# Stepwise replacements in an antibody against a LysR family regulator

The target was a LysR family transcriptional regulator from Microbacterium.

Target sequence: MPITLSTLQTFVAVVEHGSVIGASRACGYSPAAVSRQMSSLSLSLGVTLFVPQGRSIRPSEKALLLAARARVLLQEAESFDAYARALPGRLDDEGR

Starting antibody Fv, numbered sequentially along each chain: VH: QVQLQQSGAELVKPGASVKLSCKASGYTSKVYYINWVRQRPEQGLEWIGWILTGDGLTQYNEKFKGKATLTTDTSSSTAYMQLSRLTSEDSAVYFCARGPPLIIALYWGQGTLVTVSA VL: DIVMTQSPATLSVTPGDRVSLSCRASQSVSDYLHWYQQKSHESPRLLIKYADQLLSGIPSRFSGSGSGSDFTLSINSVEPEDVGVYYCQNDRLVPVTFGAGTKLELK

Folding the sequences together gives this model.
């Protein structure tokens, strides 16, 4: 299964906020959708990404390694978008 | 319990290099970010970059590429920053900082003063 | 780079005052905005993460609000120990950037 940038964004948000609810707020997905994305990602990679910690969650060590790379990849994707938008001769609002 | 101990002050001449250290103590995960931040007089805080312990991945502020080199020694729980080709503009206090789990700087070292003087 | 603009540069206060410190980002940082306090000759200290989440051990007189590009740090009753410089930090995009700081001083 291909991993999408959207799933990586959600994953990084969960790691950074330490909670599904915090990531839900940051990404604009429901908590249920965030949980489903994380379960699907964990299954796809064959890696446990999060473990319970009291009323919250914490990332596993493998999740921290993966999040670091995901963050770099996401920042490169934003750089690509910025580069494309700065190219001369961009199409106007009517596609010309 | 988590503490970051930085190396002592440096007085160096223009053109020299210096290697600063940041030793982590306290039991924590083996994988964490160490961020480096510069504070020049009257200039506030500037992020230099981070290094991820565990595998040595780095990300730099483009302003500091070629100036700063971040490394780590996992056996001693020590992160290093080498500053090259120093000029008077590099005179500052340099902090290391660590947070759970990513860039947020919850724990700060005490800072290392670097003075570059002819 | 995201420019973080803090205002005012200096705020002179009397203990007991209610104060607000402003931080404006040049583009949206969502909630990836953090506040630090730095007292004279000390390292910065994290007060608030993600715009409005107060760290454990920080007095409840501190609070944060805002999202996107406009953020506020509030102190509802300033105490003499609150003297120092307050910095906001963006960590949504690289490079991580800080505001120039607001110096809080007693009259």

Every structure and binding outcome described here came from computational prediction rather than measurement.

## Heavy L52K, heavy L102V and light Y50N

The first mutant combined heavy L52K in CDR-H2, heavy L102V in CDR-H3 and light Y50N in CDR-L2. The starting design had no reliable placement on the target, so the old residues had no assignable partners. The mutant scored below it. Its placement was also uncertain, leaving the decline unexplained, and the starting design remained the incumbent, the best so far.

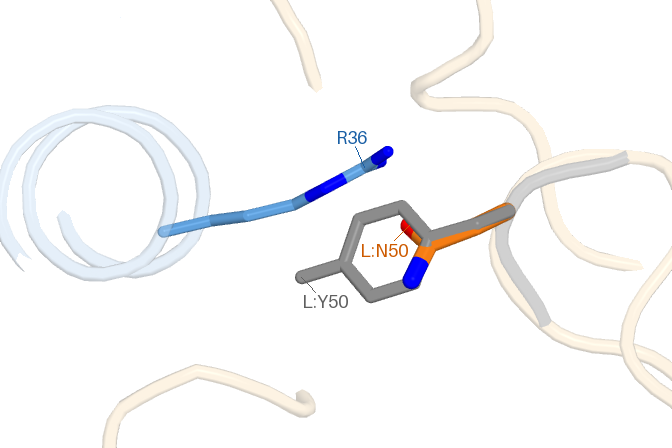
Light Y50N with target R36, the old binder laid onto the new pose (old side chain gray, new one orange, target residues blue). Dashes in these pictures mark polar contacts in a single prediction; the text goes by what most predictions agree on, which may be fewer bonds.

## Light Y50D

Light Y50, still without a known partner, was replaced alone by a small, acidic aspartate. The modelled interaction got weaker. No trustworthy pose emerged to explain why, and the tyrosine stayed.

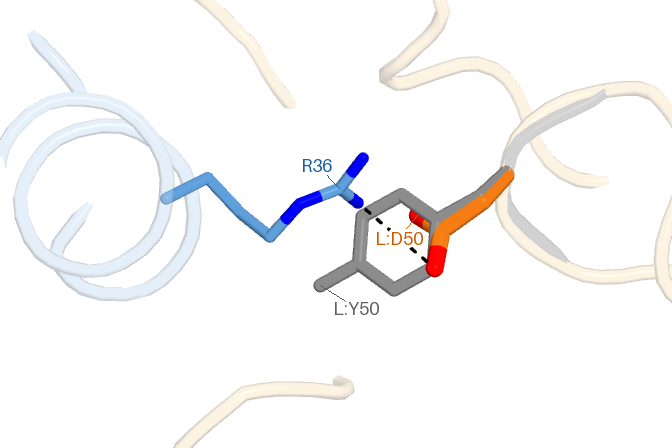
Light Y50D with target R36, the old binder laid onto the new pose.

## Heavy I103P

Proline replaced heavy I103, a CDR-H3 residue whose contacts were likewise undefined. This mutant was predicted to bind more tightly and became the incumbent. A credible pose appeared, with heavy P103 resting against target R71. Its nonpolar ring may have suited the hydrocarbon stretch of the arginine side chain.

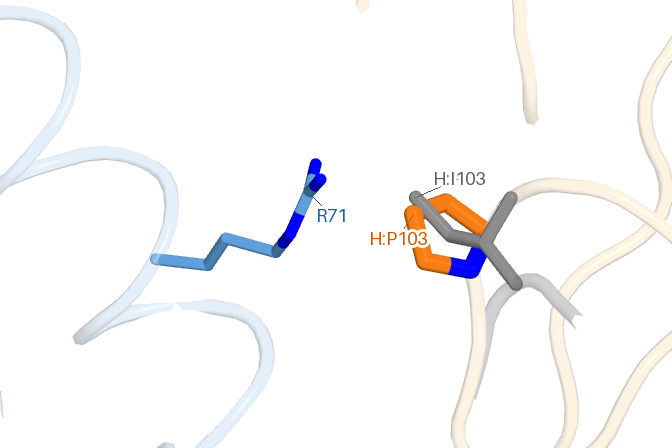
Heavy I103P beside target R71.

## Heavy P103F and light Y50A

Heavy P103, against target R71, became phenylalanine, while light Y50, against target H17, became alanine. Predicted binding hardly changed, and the incumbent stayed.

Heavy F103 still met target R71, whereas light A50 only grazed target H17. Heavy S29 and the heavy K30 backbone gained hydrogen bonds to target E61, and heavy Y33 gained one to the backbone of target L64. However, heavy L52 lost its packing with target A68, and heavy Q59 its hydrogen bond to target Q75. Gains and losses may have cancelled.

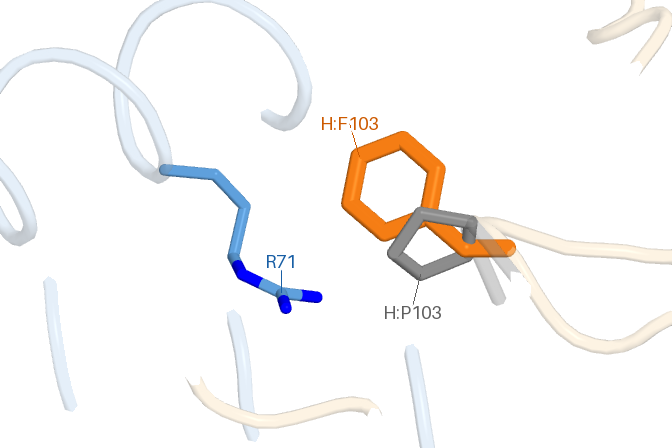
Heavy P103F beside target R71.

## Heavy V31T, Y33R and D55Y

These replacements altered residues facing one target helix. In CDR-H1, heavy V31 had touched target L64 and L65, and heavy Y33 target A68. In CDR-H2, heavy D55 had touched target L65 and formed a salt bridge with target R69.

The mutant scored far below the incumbent and could no longer be placed reliably. Threonine and arginine brought polarity to a hydrophobic patch, while tyrosine removed a charge pair. Any of these could have contributed.

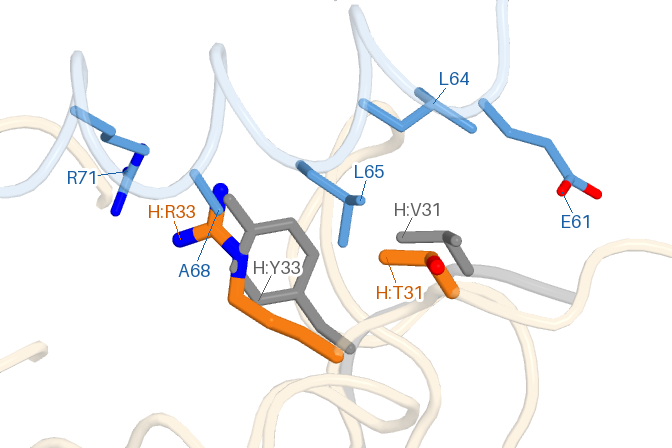
Heavy Y33R and V31T, laid onto the earlier pose, with target E61, L64, L65, A68 and R71.

## Heavy K30Q

Heavy K30 in CDR-H1, which only brushed target E61, became glutamine. The mutant scored level with the incumbent and was not kept. Heavy Q30 hydrogen-bonded to target E61 through its backbone, a contact that needs no particular side chain and apparently added little.

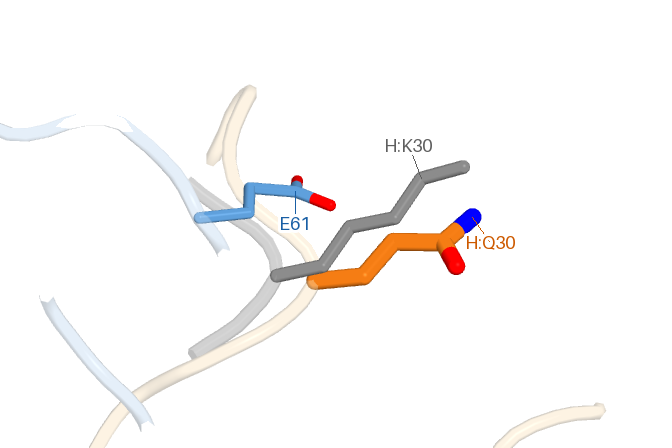
Heavy K30Q beside target E61.

## Heavy L57I

Isoleucine replaced heavy L57, which lay in CDR-H2 against target A68 and R69. The result was expected to be a much weaker binder, and its pose became uncertain. Isoleucine is the same size as leucine but branches nearer the backbone, so this site probably depended on shape as well as hydrophobicity.

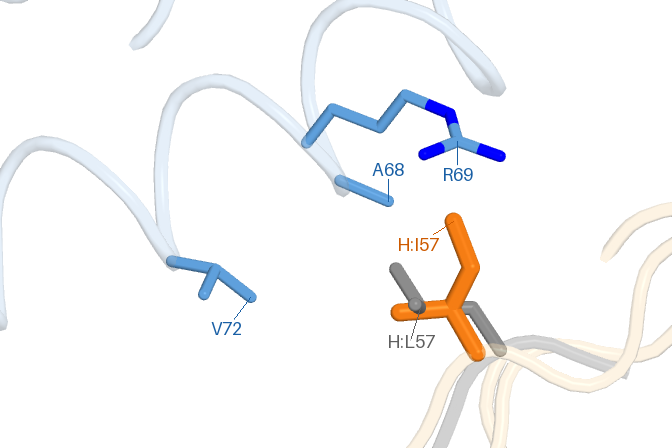
Heavy L57I with target A68, R69 and V72.

## Light Y32F and R92G

Light Y32 in CDR-L1, in marginal contact with target E16, became phenylalanine. Light R92 in CDR-L3, salt-bridged to target E78, became glycine. Together they were expected to hurt, and no dependable pose remained. Losing the charge pair was a plausible cause, though its effect could not be separated from losing the tyrosine hydroxyl.

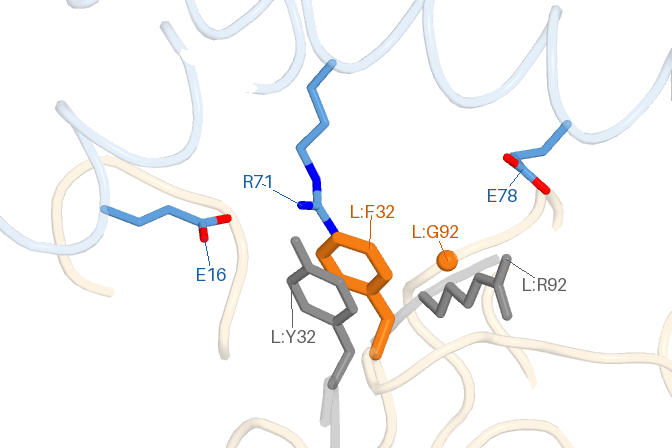
Light Y32F and R92G with target E16, R71 and E78.

## Heavy Y33V, L102N and P103H

This mutant changed heavy Y33, L102 and P103, which had lain against target A68, E16 and R71, respectively. The modelled interaction got far weaker, with no convincing placement. Shrinking the aromatic residue and making CDR-H3 more polar may have disrupted packing, but no single replacement could be blamed.

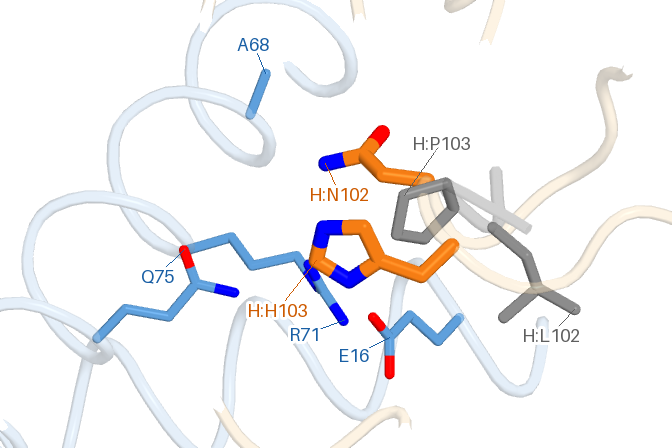
Heavy L102N and P103H, laid onto the earlier pose, with target E16, A68, R71 and Q75.

## Heavy P103L and light R92L

Leucine replaced both heavy P103, which touched target R71, and light R92, the salt-bridge partner of target E78. The mutant was predicted to bind much more weakly and lacked a settled pose. Two mutants without light R92 had now fared badly, suggesting that its charge mattered, although each carried another replacement.

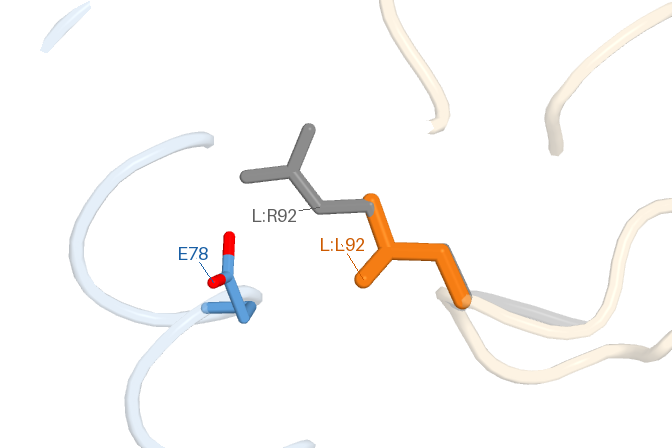
Light R92L, laid onto the earlier pose, with target E78.

## Heavy Q59E

Heavy Q59 in CDR-H2, hydrogen-bonded to target Q75, became glutamate. This replacement was expected to hurt severely, and it left the placement unresolved. Glutamate resembles glutamine in shape, but its side chain is negative and normally cannot donate a hydrogen bond. Either difference could have mattered. The incumbent still carried only heavy I103P.

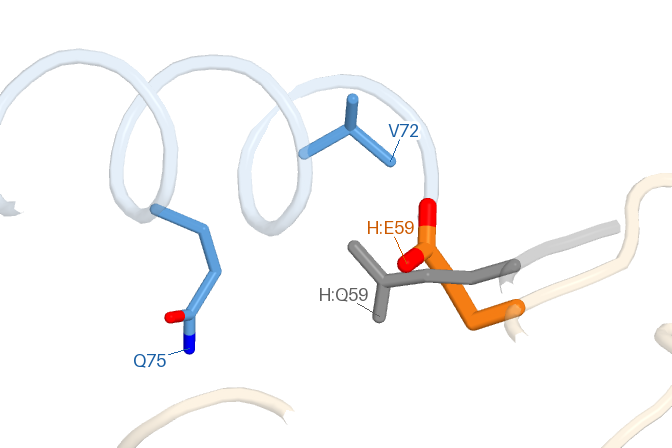
Heavy Q59E with target V72 and Q75.

## Light Y32R

Arginine replaced light Y32, which had scarcely reached target E16. The modelled interaction got stronger, and this mutant became the incumbent.

Light R32 formed a salt bridge with target E16, and the heavy K30 backbone gained a hydrogen bond to target E61. The new arginine also lay near the positive target R71, but in this design the attraction apparently outweighed the repulsion.

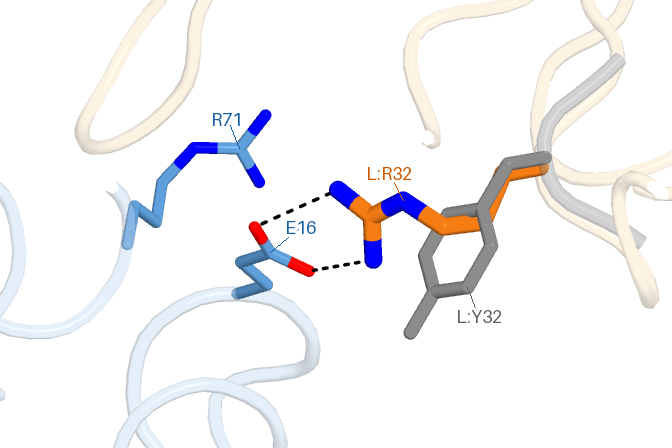
Light Y32R with target E16 and R71.

## Heavy L102S and light V96Y

Heavy L102, against target E16, became serine, and light V96 in CDR-L3, which had no consistent target partner, became tyrosine. The mutant scored far above the incumbent, and both replacements were carried forward.

Heavy S102 kept the contact with target E16, while light Y96 hydrogen-bonded to target R71. Heavy Q59 traded its hydrogen bond to target Q75 for packing against target V72, and the light V94 backbone bonded to target Q75 instead. Serine may have suited its acidic neighbour, and tyrosine probably supplied reach that valine lacked, but neither was tested alone.

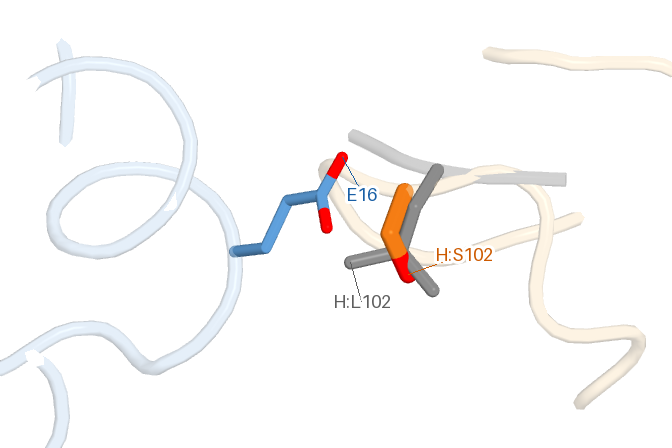
Heavy L102S beside target E16.

## Light L93I

Light L93, resting against target E78 from CDR-L3, became isoleucine. The replacement was expected neither to help nor to hurt, and was dropped. Light I93 only skimmed target Q75. The light R92 backbone gained a hydrogen bond to that glutamine while heavy Q59 lost its packing with target V72, perhaps an even exchange.

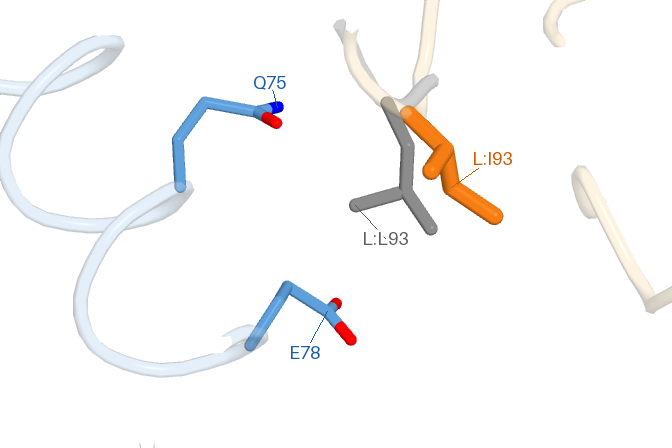
Light L93I with target Q75 and E78.

## Heavy K30T, P100Y and L106A

Before these replacements, heavy K30 made only glancing contact with target E61, and heavy P100 and L106 in CDR-H3 had no lasting target contacts. The mutant was expected to be a stronger binder and became the incumbent.

Heavy T30 hydrogen-bonded to target E61, heavy Y100 lay against target L64, and heavy A106 still lacked a steady partner. The new contacts plausibly extended the interface, although the credit could not be divided among the replacements.

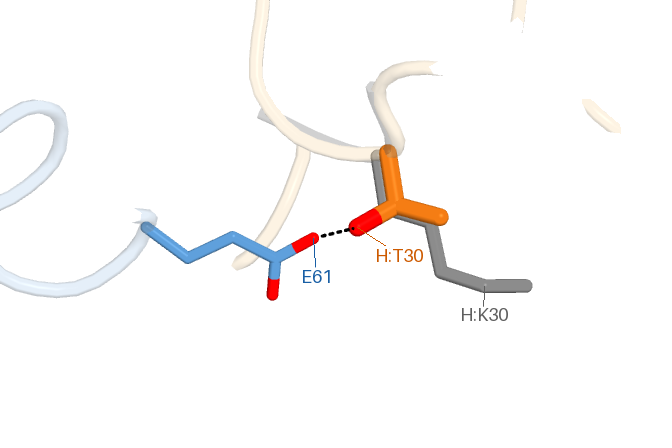
Heavy K30T beside target E61.

## Heavy I104V and light R32Y

Heavy I104 in CDR-H3, without a stable target contact, became valine. Light R32, paired with target E16 and close to target R71, reverted to tyrosine. The mutant scored about the same as the incumbent, which was retained.

Light Y32 now leaned on target R71, light Q53 gained a hydrogen bond to target H17, and heavy W50 lost its packing with target V72. New contacts and relief from repulsion may have offset the missing salt bridge.

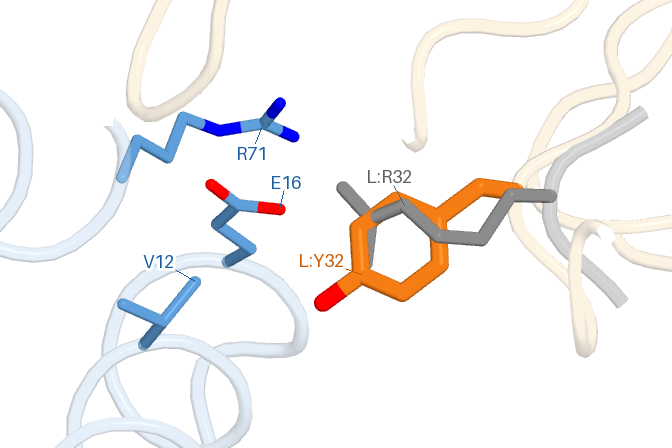
Light R32Y with target V12, E16 and R71.

## The resulting design

The best design carried heavy K30T, P100Y, L102S, I103P and L106A, with light Y32R and V96Y. It was predicted to bind far more tightly than the start, through a confidently modelled interface.

Final sequence: VH: QVQLQQSGAELVKPGASVKLSCKASGYTSTVYYINWVRQRPEQGLEWIGWILTGDGLTQYNEKFKGKATLTTDTSSSTAYMQLSRLTSEDSAVYFCARGYPSPIAAYWGQGTLVTVSA VL: DIVMTQSPATLSVTPGDRVSLSCRASQSVSDRLHWYQQKSHESPRLLIKYADQLLSGIPSRFSGSGSGSDFTLSINSVEPEDVGVYYCQNDRLVPYTFGAGTKLELK

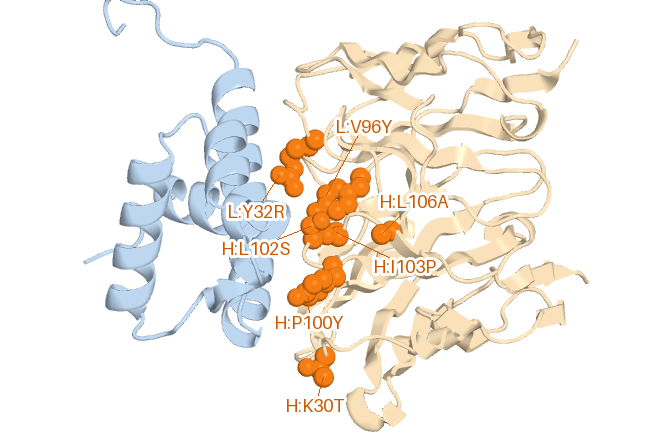
The whole final complex, with the target pale blue, the binder pale orange and side chains that differ from the start as orange spheres.

## What the predictions favored

The predictions favored hydrophobic or aromatic side chains over target L64, L65, A68 and V72, supplied by heavy V31, Y33, W50, L52, L57 and Y100. Around this patch they favored polar partners: heavy T30 for target E61, acidic heavy D55 for target R69, and basic light R92 for target E78.

Target R71 was met by a nonpolar ring at heavy 103, a salt bridge from light D91 and a hydrogen bond from light Y96. Target E16 was met by heavy S102, light Y50 and light R32, though that arginine's advantage appeared to depend on the surrounding design.

The clearest replacements to avoid, each unfavorable alone, were isoleucine at heavy 57, glutamate at heavy 59 and, in the starting design, aspartate at light 50. Combined mutants argued less directly against adding polarity over the hydrophobic patch or removing the salt bridges to target R69 and E78.